Researcher: The target is the nucleoside diphosphate kinase regulator from Burkholderiales.

Target sequence: MNHITNSFRVLNELDHVRIDRLLSRKGQAGDTLNELLDDADIVPPRQVPGDVVTMYTRVIVLDLADGAQRTLTLCYPEDADASAGFVSVLSPIGTALLGRRAGEETQWTTPTGAVQRLRIVELLFQPEASGDYTR

Starting nanobody, numbered sequentially along the chain: QVQLQESGGGLVQAGGSLRLSCKASGITLSFSVLTWYRQAPGKERELVALIDRNGNTYTVDSVKGRFTISRDNVQNTVYLEMNNLKPEDTAVYYCNAIASPNGNHYWGQGTQVTVSS

Structure prediction before any mutation:
């Protein structure tokens, strides 16, 4: 039986520092992401579990409203490219994915009040699992 | 050449059971995310159940407890065991595989399931 978990987000130290720096330049942008950074479990890159969505992780997600499955890559804003599936960590979907694990569900509320929900199905590539701790 | 072939559909009375099979060639299902979708007349295709490469499953609420997805890596086949079938389960059922590492989707042709009252 699969259960929805309420686990804290897991971030590697490098991602935490880089995202924190990014948010400092943006001012008050990303209030949800600031709260995520404050509450996350921060671990050394070599200790990140292989099922955690880190920066530049490529992941299969399931849209729970329509059942569509997409492949996305979580990235910094300068690399965002919707046509290639590169989603910025500052976007609602990117913020919802960061630090979650395969098998978890995540959600966010749109400005109109609609709740959007995703399931993280599987990681196709995680830099840390491939030995890349500086990406 | 990737091919997915569904089988096991048919006509069944409400409360009955069926097992759908989807046999693959040209792709190794043990390295794929496998999903059953269904499409009823006049409706959009909807997800039913999926199984990831590690064997973890997700099943939509409307069929949870009644349908079970599983995989046989030796036979390169994914199954959908359907129990306590209801008329609203009537649909064409499609097998989908998402290959690793490219993330490409592959689809079968579908098999009809008809559940009579």
């Amino acid at each position: 039986m699969n259960h929805i978990t309420n686990s804290f987000r897991v971030l590697n130290e490098l991602d935490h520092v880089r995202i924190d720096r990014l948010l400092s330049r943006k001012g008050q942008a990303g209030d949800t992401l600031n709260e995520l950074l404050d509450d996350a479990d921060i671990v050394p890159p070599r200790q990140v579990p292989g099922d955690v969505v880190t920066m530049y992780t490529r992941v299969i997600v399931l849209d729970l409203a329509d059942g569509a499955q997409r492949t996305l890559t979580l990235c910094y804003p300068e690399d965002a490219d919707a046509s290639a599936g590169f989603v910025s960590v500052l976007s609602p979907i990117g913020t919802a994915l960061l630090g979650r694990r395969a098998g978890e569900e995540t959600q966010w509320t749109t400005p109109t009040g609609a709740v959007q929900r995703l399931r993280i199905v599987e990681l196709l590539f995680q830099p840390e699992a491939s030995g890349d701790y500086t990406r | 050449q990737v091919q997915l072939q569904e089988s096991g559909g048919g006509l069944v009375q409400a409360g009955g059971s069926l097992r759908l099979s989807c046999k693959a060639s040209g792709i190794t299902l043990s390295f794929s995310v496998l999903t059953w979708y269904r499409q009823a007349p006049g409706k959009e295709r909807e997800l039913v159940a999926l199984i990831d490469r590690n064997g973890n499953t997700y099943t939509v609420d409307s069929v949870k407890g009644r349908f079970t997805i599983s995989r046989d890596n030796v036979q390169n086949t994914v199954y959908l065991e359907m129990n306590n079938l209801k008329p609203e389960d009537t649909a064409v059922y499609y097998c989908n595989a998402i290959a690793s590492p490219n993330g490409n989707h592959y689809w079968g042709q579908g098999t009809q399931v008809t559940v009579s009252s």

Modeller: All structures and binding outcomes here come from computation, and none is measured.

Researcher: What happens with L34M, D52T and G103T in the binder?

Modeller: The design ranks higher and becomes the parent for the next step. In CDR2, Asp52 sits near the target's Glu122, another negative charge, whereas Thr52 rests against Val121 and Glu122. In CDR3, Gly103 only grazes target Thr71 and Leu124, while Thr103 meets Thr71 and hydrogen-bonds to Arg58. Position 34 in CDR1 has no steady contact either way. Charge relief and the added contacts may both contribute, but their effects cannot be separated.

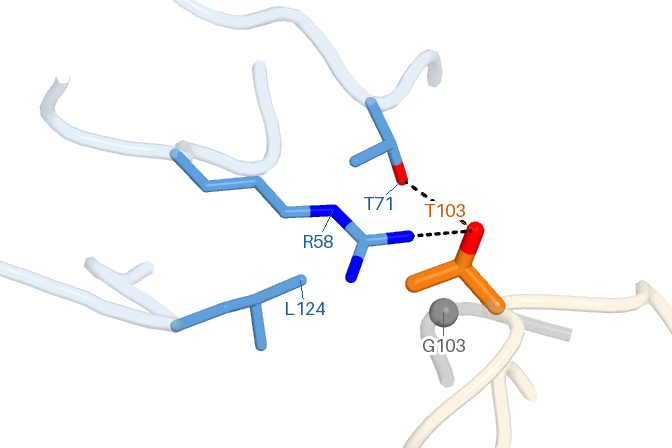
G103T is shown with the old side chain gray, the new one orange, and target Arg58, Thr71 and Leu124 blue. The close-ups each come from a single predicted structure, whose polar contacts are dashed; the description keeps to bonds found in a majority of the models.

Researcher: What about T103V at that same CDR3 position?

Modeller: It ranks about level, so Thr103 stays. Valine replaces the hydroxyl with a methyl, giving up the bond to target Arg58 while keeping Thr71 and reaching Leu124. Binder Asn54 and His105 also lose hydrogen bonds. The extra nonpolar contact may offset these losses.

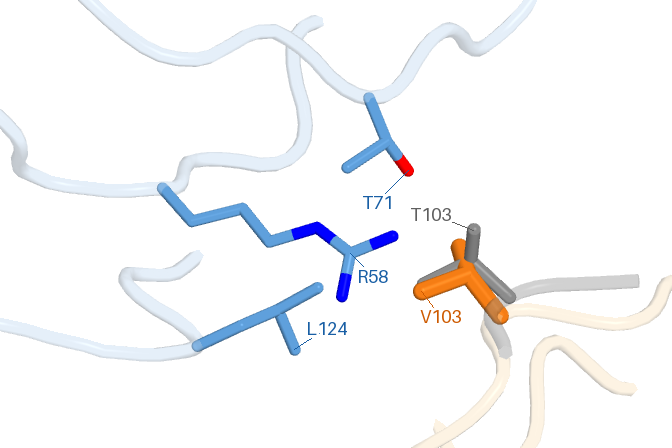
T103V is shown beside target Arg58, Thr71 and Leu124.

Researcher: How do T52P, Y58K and P101E fare together?

Modeller: They rank far lower and are dropped. The variant has no reliable placement on the target, so only the parent's contacts offer clues. There, Thr52 lies against target Val121 and Glu122, Tyr58 in CDR2 covers target Leu62 and Arg119, and the backbone of Pro101 in CDR3 bonds to target Arg58. Losing the aromatic ring could cost packing, and adding or removing proline could reshape either loop.

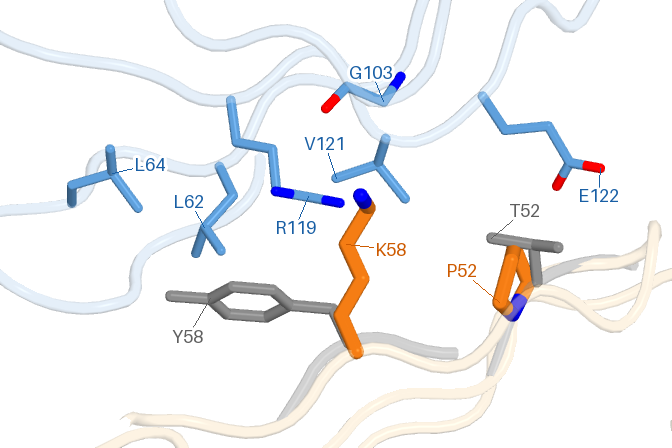
Y58K and T52P are laid onto the parent's pose near target Leu62, Arg119, Val121 and Glu122.

Researcher: And V33L, T52I and P101E?

Modeller: The modelled interface deteriorates sharply, leaving the parent in place. Its Val33 in CDR1 touches target Ile60, and its Thr52 meets Val121 and Glu122. Larger side chains might crowd these target strands, but the variant cannot be placed with confidence, and losing binder Pro101 could equally be responsible.

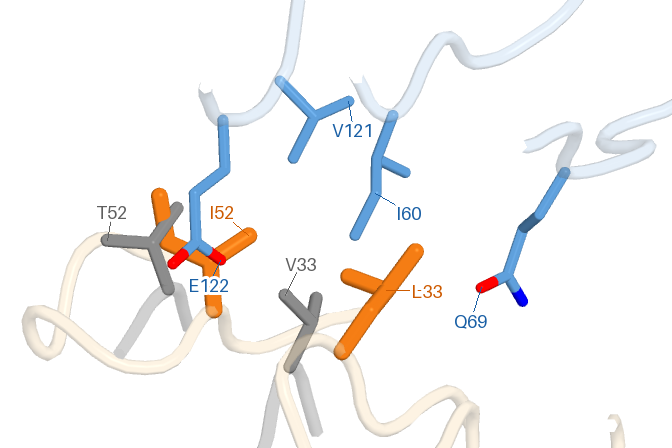
V33L and T52I appear with target Ile60, Gln69, Val121 and Glu122.

Researcher: What does R53H do in CDR2?

Modeller: It is expected to hurt, so Arg53 stays. Arginine forms a salt bridge with target Glu122, bonds to the backbone of Leu123 and leans on Leu124. Histidine still touches and hydrogen-bonds to Glu122, but loses those other interactions, and binder Asn54 loses its backbone bond. Arginine's reach and positive charge probably suit this spot better than a shorter, mostly neutral ring.

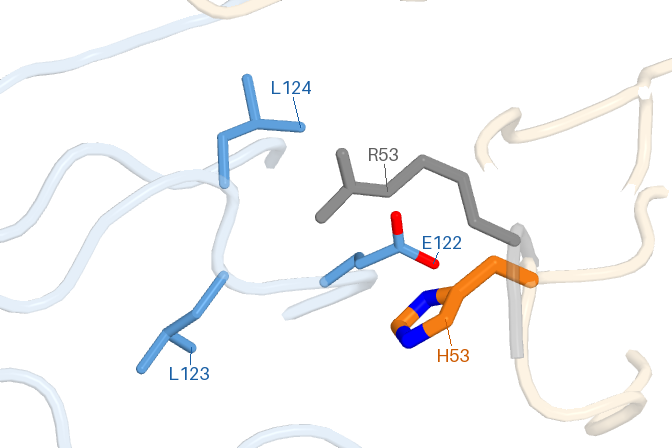
R53H is drawn with target Glu122, Leu123 and Leu124.

Researcher: How about L50Y, also in CDR2?

Modeller: The ranking hardly moves, and the parent keeps Leu50. Both side chains contact target Val121. Tyrosine adds packing and a hydrogen bond with target Arg119, and binder Leu47 gains contact with target Gln69. The contacts do not explain why these additions bring no predicted benefit.

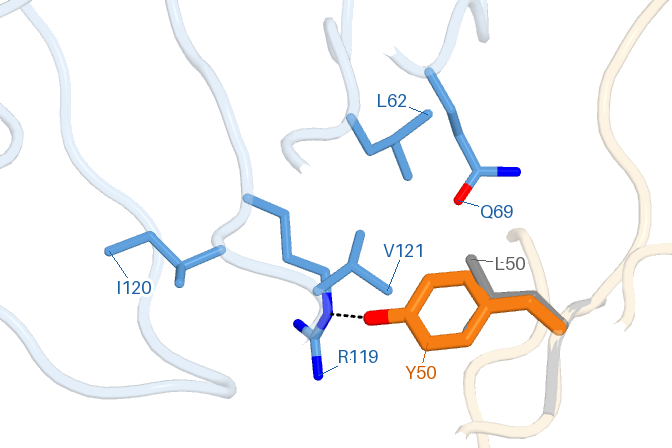
L50Y is shown among target Leu62, Gln69, Arg119 and Val121.

Researcher: What comes of N54L in the same loop?

Modeller: The modelled interface improves, and this becomes the parent. Both residues bond to target Glu122 through their backbone, and leucine adds no contact of its own. Binder Thr52 gains a hydrogen bond to Glu122, while binder Thr103 loses its bond to target Arg58. The benefit may be indirect, through how CDR2 settles against the target.

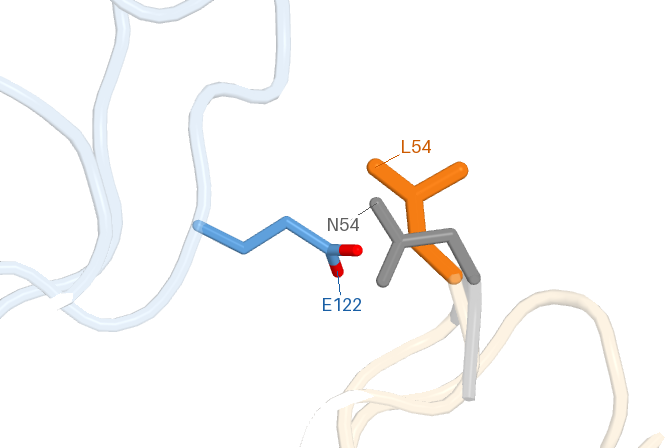
N54L appears beside target Glu122.

Researcher: Suppose the step is T52D, L54N and T103G.

Modeller: That ranks lower and is not kept. Asp52 again brings its negative charge near target Glu122, Asn54 makes no steady contact, and Gly103 only brushes target Thr71 and Leu124. Of the earlier changes only Met34 remains, so it alone cannot account for the parent's standing. The restored residues matter as a group, in unknown shares.

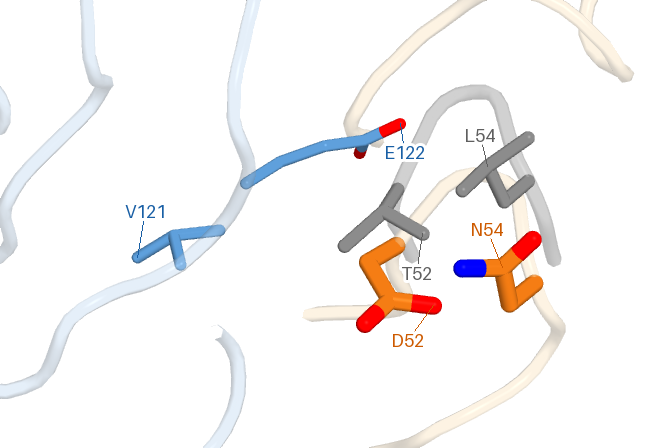
T52D and L54N are shown with target Val121 and Glu122.

Researcher: What about T52R, L54N and P101F?

Modeller: These are expected to hurt badly, and the parent stands. Arg52 does form a salt bridge with target Glu122, and it touches Val121 and bonds to its backbone. However, binder positions 54 and 101 lose their backbone bonds to target Glu122 and Arg58, respectively. An attractive charge pair does not rescue this combination, perhaps because the loops fit less well.

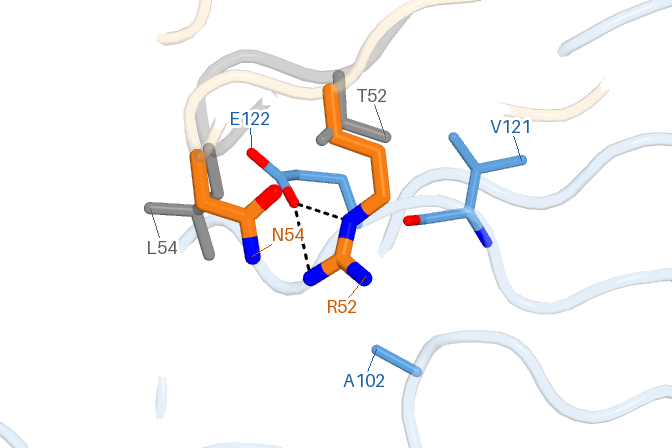
T52R and L54N are drawn near target Val121 and Glu122.

Researcher: How does the design respond to V33Q, L54K and I98Q?

Modeller: It ranks far lower, with no dependable bound arrangement, and the changes are discarded. In the parent, Val33 contacts target Ile60 and Val121, Ile98 in CDR3 contacts target Ile60 and Gln69, and the Leu54 backbone bonds to target Glu122. Polar glutamines may suit the nonpolar patch around Ile60 poorly, though the lysine could also contribute.

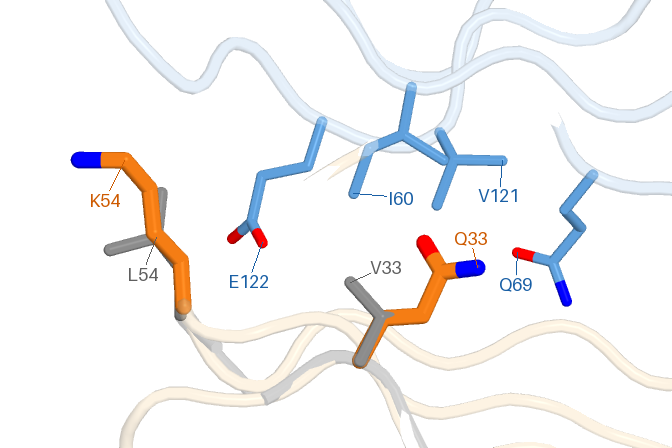
V33Q and L54K are overlaid on the parent's pose with target Ile60, Gln69, Val121 and Glu122.

Researcher: And L50F, L54R and P101M?

Modeller: The modelled interface deteriorates severely, so none is carried forward. They alter the binder residue lying against target Val121 and those whose backbones bond to target Glu122 and Arg58. The new geometry is too uncertain to interpret. Every replacement of Pro101 so far accompanies a large drop, but always alongside other changes.

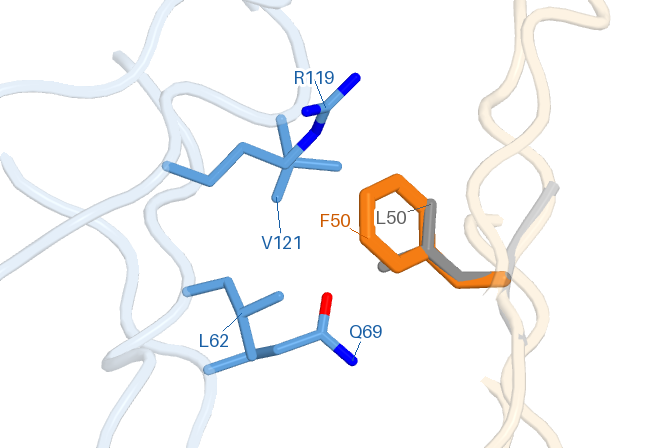
L50F is laid onto the parent's pose beside target Leu62, Gln69, Arg119 and Val121.

Researcher: What does T35V do alone in CDR1?

Modeller: It is expected to hurt greatly, and Thr35 stays. Threonine hydrogen-bonds to target Gln69, whereas the valine variant finds no convincing position on the target. Valine is nearly the same size and shape but has no hydroxyl, which suggests that this bond matters and that Gln69 needs a polar partner here.

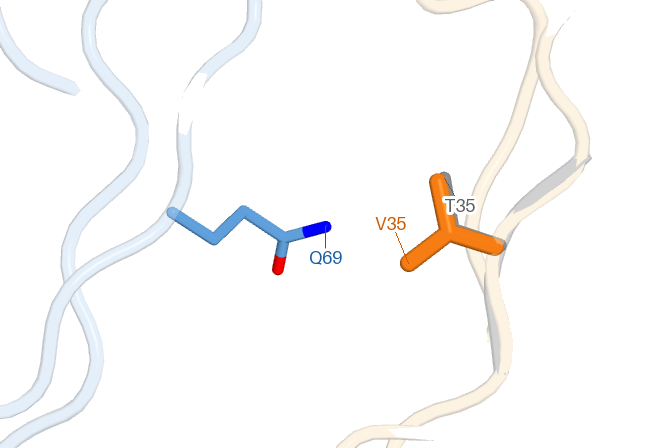
T35V is superimposed on the parent's pose next to target Gln69.

Researcher: And S100T in CDR3?

Modeller: That is expected to help, and it joins the parent. Serine scarcely reaches target Leu124, while threonine sits against it. The added methyl probably supplies nonpolar contact with the leucine while preserving the hydroxyl.

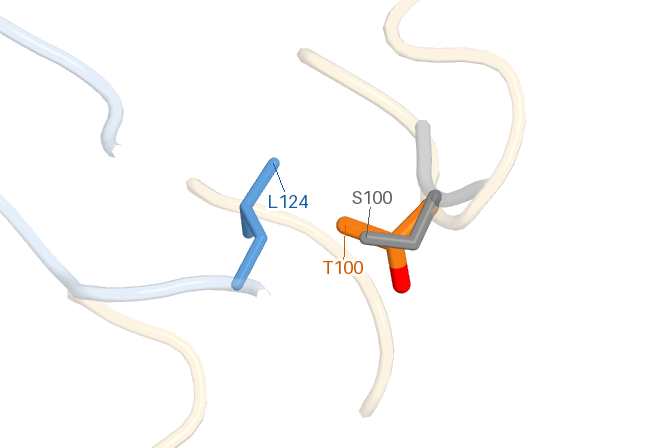
S100T is shown with target Leu124.

Researcher: What happens with Y58F in CDR2?

Modeller: The modelled interface is about as good as before, so Tyr58 remains. Either ring lies against target Leu62 and Arg119. The ring seems to do the work, and this hydroxyl looks dispensable, unlike that of binder Thr35.

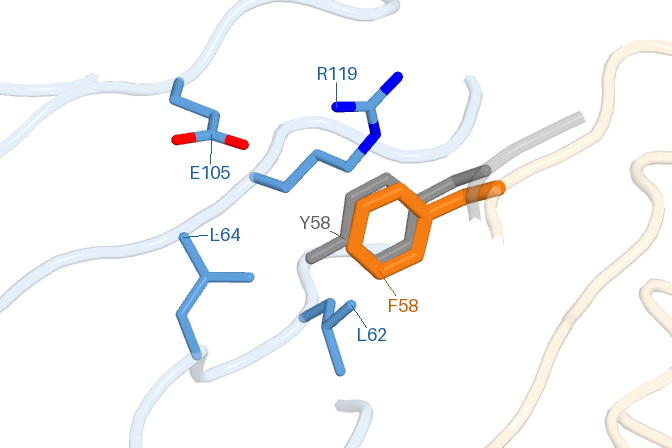
Y58F appears with target Leu62, Leu64 and Arg119.

Researcher: How does L50M compare with the parent?

Modeller: It ranks far lower, and Leu50 is retained. Leucine contacts target Val121, but no trustworthy placement emerges with methionine. Since the larger tyrosine is tolerated, size alone is an unlikely cause. Methionine's flexible, unbranched chain may fit less well, though the contacts do not settle this.

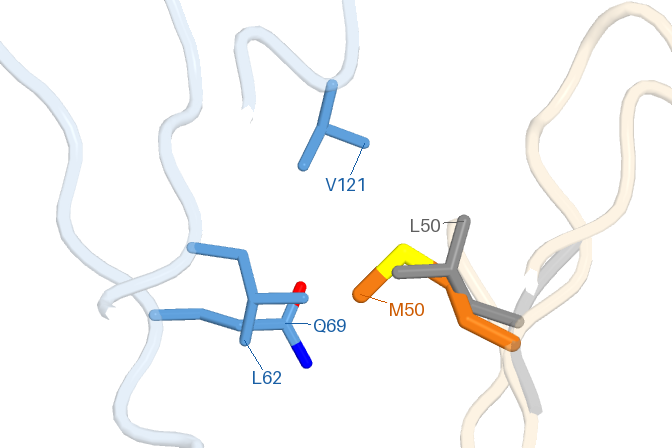
L50M is overlaid on the parent's pose near target Leu62, Gln69 and Val121.

Researcher: What about F31N, T52R and I98V?

Modeller: Together they rank far lower and are set aside, with the binding geometry unresolved. Phe31 in CDR1 has no steady target contact in the parent, although it could support its loop. Arginine replaces the compact Thr52 at target Val121 and Glu122, and valine shortens Ile98 where it meets target Ile60 and Gln69. Any of these could contribute.

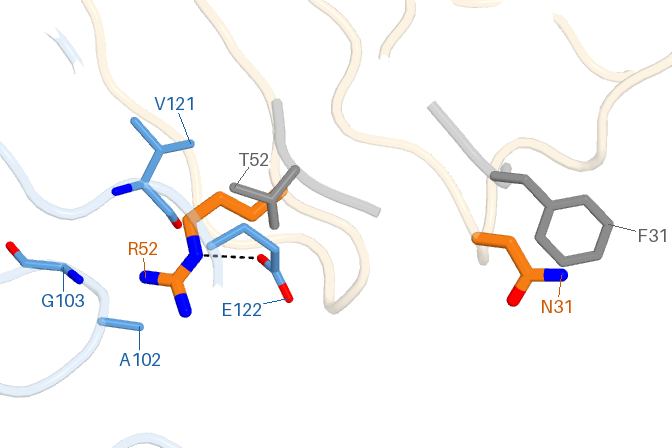
T52R and F31N are shown with target Val121 and Glu122.

Researcher: Which design is best overall?

Modeller: The one carrying L34M, D52T, N54L, S100T and G103T. It ranks far higher than the start, and its interface is predicted with confidence.

Final sequence: QVQLQESGGGLVQAGGSLRLSCKASGITLSFSVMTWYRQAPGKERELVALITRLGNTYTVDSVKGRFTISRDNVQNTVYLEMNNLKPEDTAVYYCNAIATPNTNHYWGQGTQVTVSS

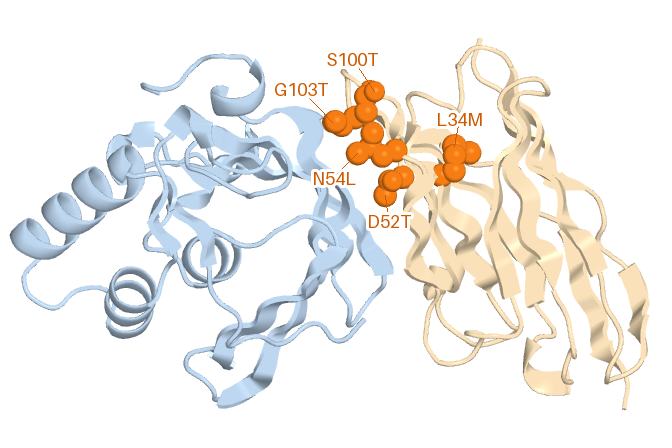
The whole final complex shows the target pale blue, the binder pale orange, and side chains that differ from the start as orange spheres.

Researcher: What does this target want from a binder?

Modeller: The predictions favor close packing along its strands, with specific polar partners. Target Gln69 takes hydrogen bonds from binder Thr35 and framework Tyr37. Target Glu122 is suited by a long, positive Arg53, with a small, neutral Thr52 and the Leu54 backbone alongside.

For packing, they favor binder Val33 and Ile98 on target Ile60, Leu47 and an aromatic residue at 58 on target Leu62, and Leu50 or tyrosine on target Val121. In CDR3, Thr100 meets target Leu124, threonine or valine at 103 meets target Thr71, and the Pro101 backbone bonds to target Arg58.

Single changes argue against valine at binder position 35, methionine at 50, and histidine at 53. Less directly, combined changes argue against acidic, bulky or proline residues at 52, glutamines at 33 and 98, and replacing Pro101. Extra contacts alone do not ensure better predicted binding.